# Reading an antibody interface with a BFN domain-containing protein

The target is a BFN domain-containing protein, possibly just one domain of it. Its site is mostly strand, with adjoining loops and a stretch of helix, and mixes charged and nonpolar side chains.

Target sequence: MAVRVKARVRSGGNEIIGYALVNSGYETDSPELLVPSEMAEALGVYPNVKEAVVERYRAVGGSEVRMLRLREAGEVEVLAEGRSSQPVRCDLVVSEGEDELIISDKLASKLGIVIIDPGEGVWCFRDELGKRERR

Starting antibody Fv: VH: QVQLVQSGAEVKKPGASVKVSCKASGYTFKYGYMHWVRQAPGQRPEWMGWIIPIDGETKYSQKFQDRVNLTRDTSASTVFMELINLRFEDTAIYYCIRGGSAGPWGQGTLVTVSS VL: EIVLTQSPLSLPVTLGQPASISCRSSQDLDEELVDNSLNWFQQRPGQSPRRLIYKVSERDSGVPDRFSGSGSGTDFTLRISRVEAEDIGVYYCMQNGGLPYTFGQGTRLEIK

Binder residues are marked HC (heavy chain) or LC (light chain), and unmarked residues belong to the target. Numbering is sequential along each chain. The structures and changes in binding described here are computed, not measured. Each trial is compared with the parent, the best design up to that point.

## Trial 1: HC G to S at position 100

What does a small side chain do here in CDR-H3?

Result: The mutation is predicted to impair binding. HC G100 forms a backbone-to-backbone hydrogen bond with E15, whereas the serine variant cannot be placed reliably. Such a close approach may leave room only for glycine. The parent stays.

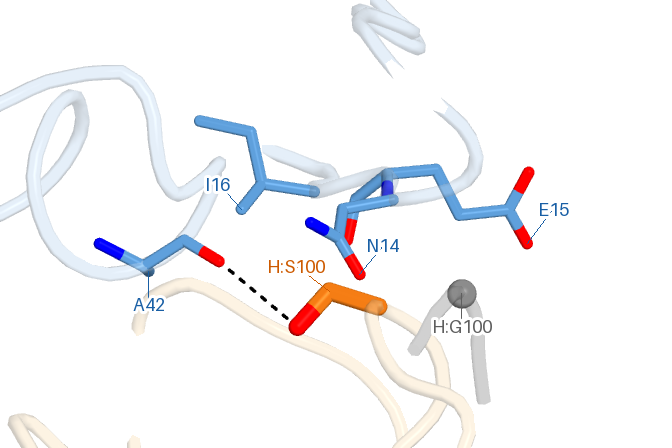
HC G to S at position 100 near target N14, E15 and I16, with the old side chain gray, the new one orange and target residues blue. The close-ups each come from a single predicted structure, whose polar contacts are dashed; some don't hold up in repeat predictions, and the text doesn't count them.

## Trial 2: HC A to M at position 102, LC V to A at position 34

What follows from enlarging a CDR-H3 residue while trimming one in CDR-L1?

Result: The pair is computed to be unfavorable and is dropped. In the parent, HC A102 grazes N14 and the LC V34 backbone hydrogen-bonds to E75. The variant has no dependable pose, and either mutation could be responsible.

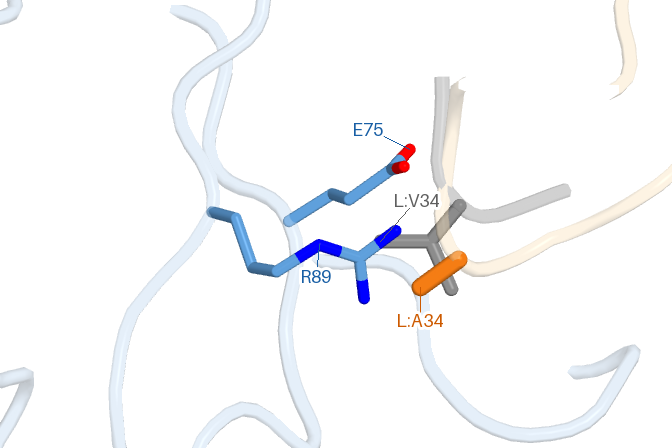
LC V to A at position 34, with target E75 and R89.

## Trial 3: HC Y to E at position 31, LC L to K at position 33

How do new charges in CDR-H1 and CDR-L1 fare?

Result: They are predicted to impair binding, so the parent stands. HC Y31 rests against E38 and M39 and pairs its backbone with I17, while LC L33 only brushes E75 and P87. The new pose is uncertain. Replacing a ring with an acid beside E38 is a plausible cause, though it is not tested alone.

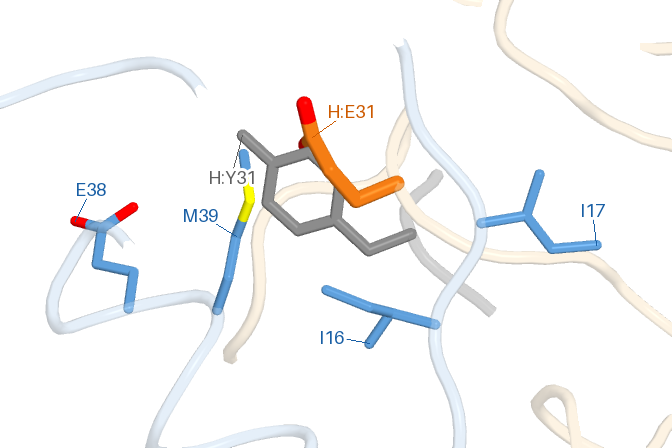
HC Y to E at position 31, with target I16, I17, E38 and M39.

## Trial 4: HC I to E at position 52, HC S to N at position 101

What happens with an acid in CDR-H2 and an amide in CDR-H3?

Result: The pair is predicted to improve binding and is carried forward. HC E52 keeps isoleucine's packing on I17 and adds a salt bridge to K6, as glutamate offers both a carbon stem and a charged tip. HC N101 packs against N14, which serine hardly reached. The HC G100 backbone now bonds to the side chain of E15 instead of its backbone. Either mutation may contribute.

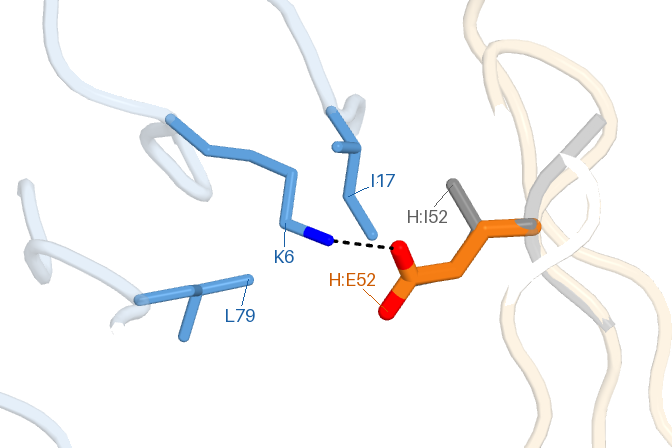
HC I to E at position 52, with target K6, I17 and L79.

## Trial 5: HC G to D at position 100

What does an acid do at this CDR-H3 position?

Result: It is computed to be highly unfavorable and is discarded. The parent's HC G100 backbone hydrogen-bonds to N14 and E15, but no trustworthy pose emerges with aspartate. Since neutral serine also loses, crowding or backbone strain is the likelier shared cause, perhaps compounded here by repulsion from E15.

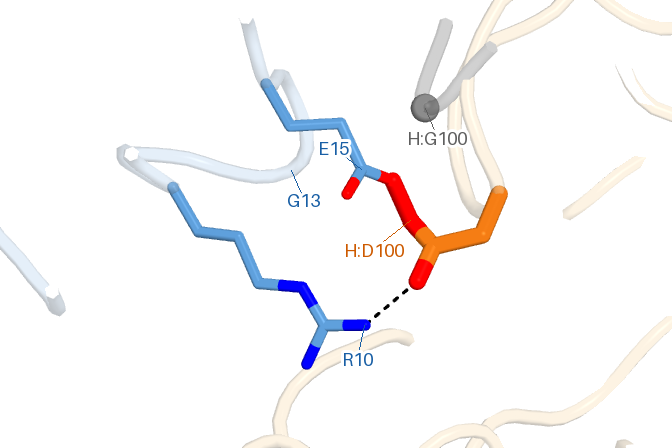
HC G to D at position 100, with target R10, G13 and E15.

## Trial 6: HC Y to R at position 31

How does arginine compare with tyrosine in CDR-H1?

Result: It is predicted to impair binding severely, and tyrosine stays. HC Y31 packs against I16, E38, M39 and A42, while the arginine variant's placement is unresolved. Although E38 offers an opposite charge, this largely nonpolar patch seems to prefer a ring.

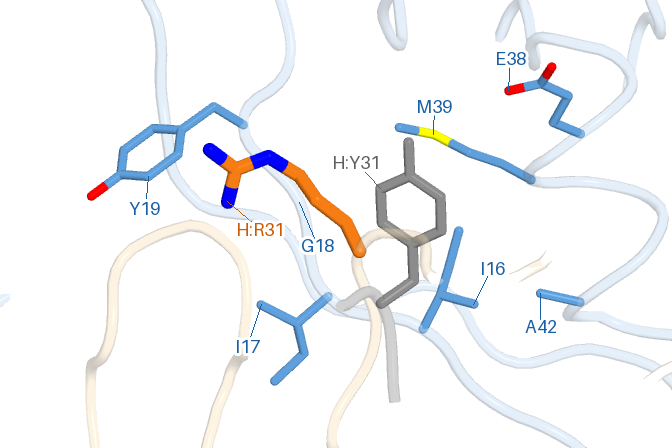
HC Y to R at position 31, with target I16, I17, E38, M39 and A42.

## Trial 7: HC Y to I at position 33

What if this CDR-H1 ring becomes a branched aliphatic side chain?

Result: The mutation is computed to be favorable and joins the parent. HC I33 gives up tyrosine's hydrogen bond to E15 but still packs on E15 and I17, and now on R8 too. HC H35 gains a hydrogen bond to E15, and HC T28 packs on and bonds to E38. The smaller residue may let its neighbors settle closer.

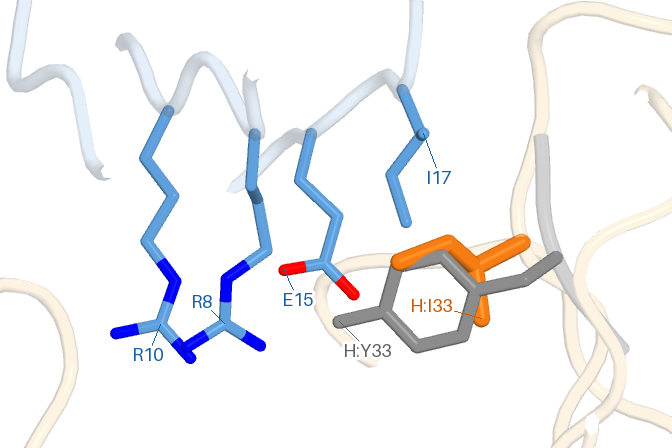
HC Y to I at position 33, with target R8, R10, E15 and I17.

## Trial 8: HC Y to I at position 31, LC Y to Q at position 54

What comes of replacing tyrosines in CDR-H1 and the LC framework?

Result: The pair is predicted to impair binding sharply and is not kept. In the parent, HC Y31 covers the patch around M39, and LC Y54 lies against G12 and G13, whose exposed backbone suits a flat ring. With no reliable new pose, the two losses cannot be separated.

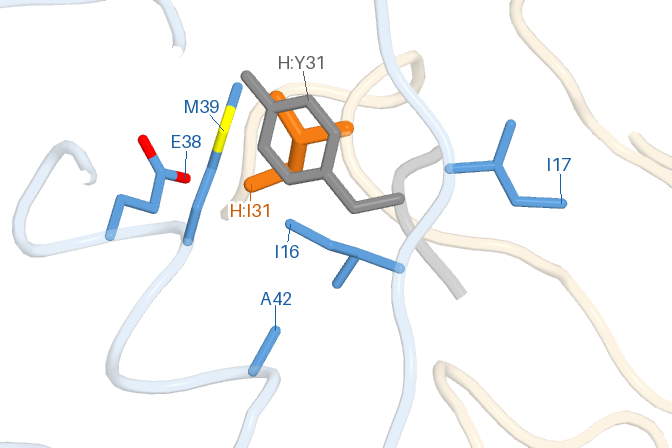
HC Y to I at position 31, with target I16, I17, E38, M39 and A42.

## Trial 9: LC D to P at position 35, LC Y to E at position 101

How do a proline in CDR-L1 and an acid in CDR-L3 fare?

Result: Together they are computed to be unfavorable, leaving the parent unchanged. LC D35 packs on R10 and E75 and bonds to E75 through its backbone, despite their like charges. LC Y101 hydrogen-bonds to R10. Neither replacement holds a lasting contact, and HC H35 loses its bond to E15. Proline's lack of a backbone NH may be part of the cost.

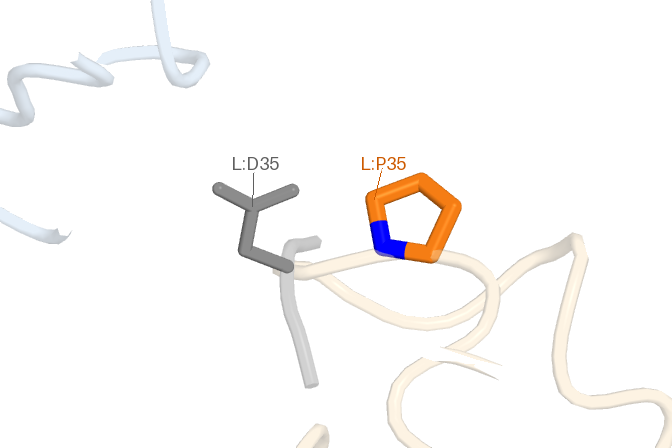
LC D to P at position 35, with the old binder laid onto the new pose and no target residue close enough to draw.

## Trial 10: LC E to N at position 31, LC S to E at position 37

What happens when a negative charge moves along CDR-L1?

Result: The change is predicted to improve binding, and both mutations are retained. Neither old residue engages the target consistently. LC E37 now forms a salt bridge with R10, despite lying near E75, while LC N31 grazes Q86 and P87. At E75, LC K55 gains a salt bridge and LC V34 gains packing. The new ion pairs may outweigh the hydrogen bonds lost from HC T28 to E38 and from LC D35 to E75.

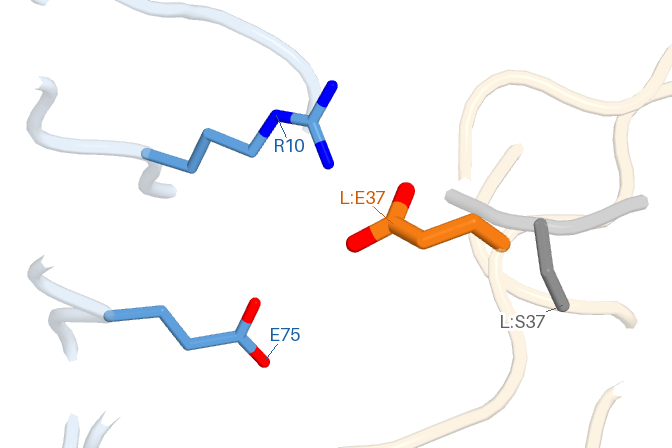
LC S to E at position 37, with target R10 and E75.

## Trial 11: HC T to P at position 28, HC Y to T at position 31

How does CDR-H1 respond to a proline and a threonine?

Result: The combination is computed to be strongly unfavorable and is set aside. HC P28 packs on E38 as threonine did. HC T31 keeps the backbone bond to I17 and contact with M39, but no longer packs on I16, E38 or A42. Contacts with E15, E75 and R10 also lapse elsewhere. The lost ring is the likelier cause, consistent with the other mutations at this position.

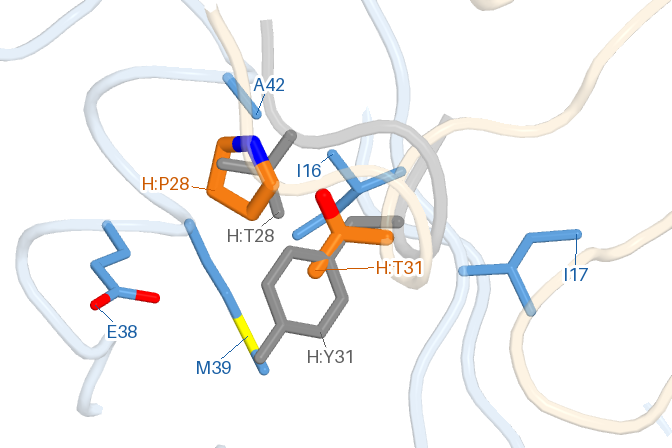
HC Y to T at position 31 and T to P at position 28, with target I16, I17, E38, M39 and A42.

## Trial 12: HC R to P at position 98, LC Y to L at position 54

What do proline in CDR-H3 and leucine in the LC framework do?

Result: They are predicted to impair binding greatly, and neither is kept. HC R98 hydrogen-bonds to the A42 backbone, a bond proline cannot donate. LC L54 packs on G12 but, unlike tyrosine, misses G13, and LC R51 loses its packing there too. Both losses may matter.

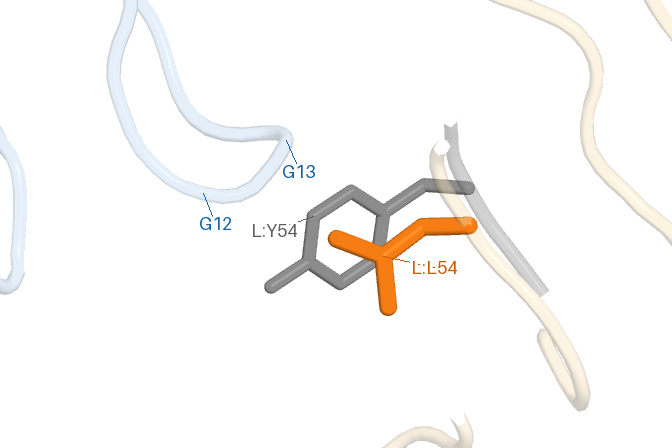
LC Y to L at position 54, with target G12 and G13.

## Trial 13: HC E to D at position 52, LC L to I at position 33

What is the effect of two conservative mutations in CDR-H2 and CDR-L1?

Result: They are computed to be highly unfavorable, so the parent remains. HC E52 spans K6 and I17, while LC L33 just skims P87 and R89. Aspartate may be too short to serve both of glutamate's partners, but the pose is uncertain and the mutation is not isolated.

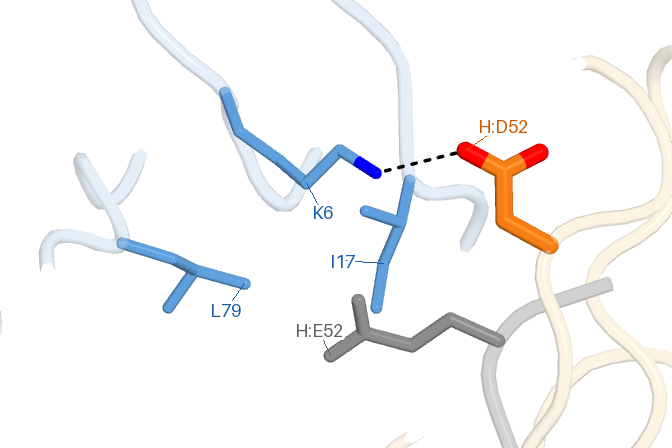
HC E to D at position 52, with target K6, I17 and L79.

## Trial 14: HC A to G at position 102, LC L to D at position 33

What follows from a glycine in CDR-H3 and an acid in CDR-L1?

Result: The pair is predicted to improve binding and becomes the parent. HC G102 gives up alanine's faint contact with G13 and N14. LC D33 stays peripheral, brushing V88 as well as P87 and R89. HC R98 and HC N101 gain hydrogen bonds to the backbones of E15 and G13, respectively, perhaps because glycine lets the loop adjust. However, HC I33 and HC H35 lose hold of E15, and HC E57 loses its salt bridge to K6, so the contacts explain the outcome only partly.

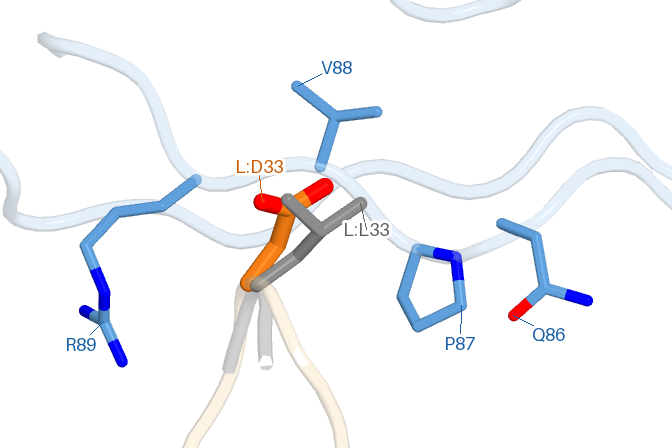
LC L to D at position 33, with target Q86, P87, V88 and R89.

## Trial 15: LC E to D at position 58, LC N to D at position 96

How do aspartates in CDR-L2 and CDR-L3 fare?

Result: Predicted binding is essentially unchanged, and the parent is kept. Neither acid at LC position 58 engages the target steadily. LC D96 turns a glancing contact with R10 into a salt bridge and a backbone hydrogen bond. HC H35 regains E15, and HC W50 and LC Y101 engage R8. The bonds from HC R98 to E15 and HC N101 to G13 disappear, possibly cancelling those gains.

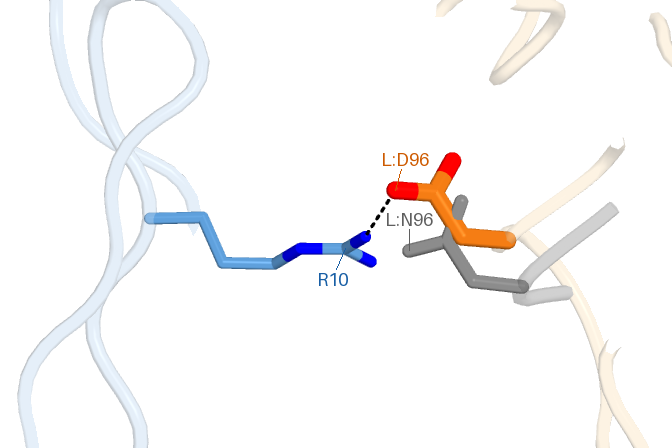
LC N to D at position 96, with target R10.

## The best design

The best design carries the mutations from trials 4, 7, 10 and 14. It is predicted to improve binding greatly over the start, with a confidently modelled interface.

Final sequence: VH: QVQLVQSGAEVKKPGASVKVSCKASGYTFKYGIMHWVRQAPGQRPEWMGWIEPIDGETKYSQKFQDRVNLTRDTSASTVFMELINLRFEDTAIYYCIRGGNGGPWGQGTLVTVSS VL: EIVLTQSPLSLPVTLGQPASISCRSSQDLDNEDVDNELNWFQQRPGQSPRRLIYKVSERDSGVPDRFSGSGSGTDFTLRISRVEAEDIGVYYCMQNGGLPYTFGQGTRLEIK

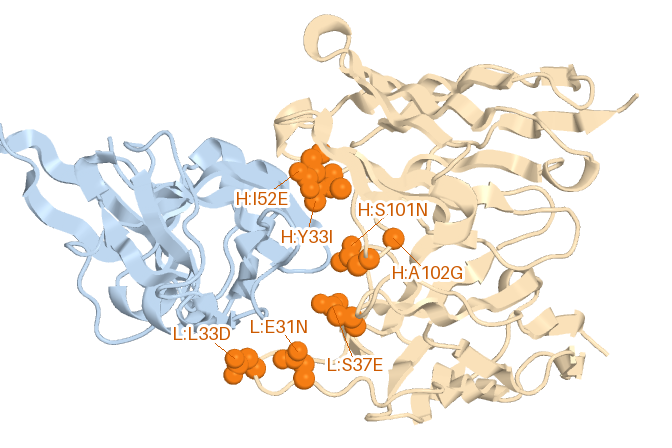
The whole final complex, with the target pale blue, the binder pale orange and side chains that differ from the start as orange spheres.

## What this target wants from a binder

The predictions favor tyrosine at HC 31, covering I16, E38, M39 and A42, and compact isoleucine at HC 33, against R8 and I17. In CDR-H3 they favor glycine at HC 100 beside E15, with HC R98 and HC N101 hydrogen-bonding to target backbone. LC Y54 and LC R51 hold the loop at G12 and G13.

Charges are best matched to partners within reach: HC E52 and HC D55 with K6, LC E37 with R10, LC D35 with R89, and LC K55 with E75.

The predictions argue against replacing the ring at HC 31 or adding a side chain at HC 100. On the weaker evidence of paired mutations, they also discourage shortening HC E52, replacing LC Y54, or putting proline at HC 98 or LC 35. An extra salt bridge may bring nothing if hydrogen bonds are lost elsewhere.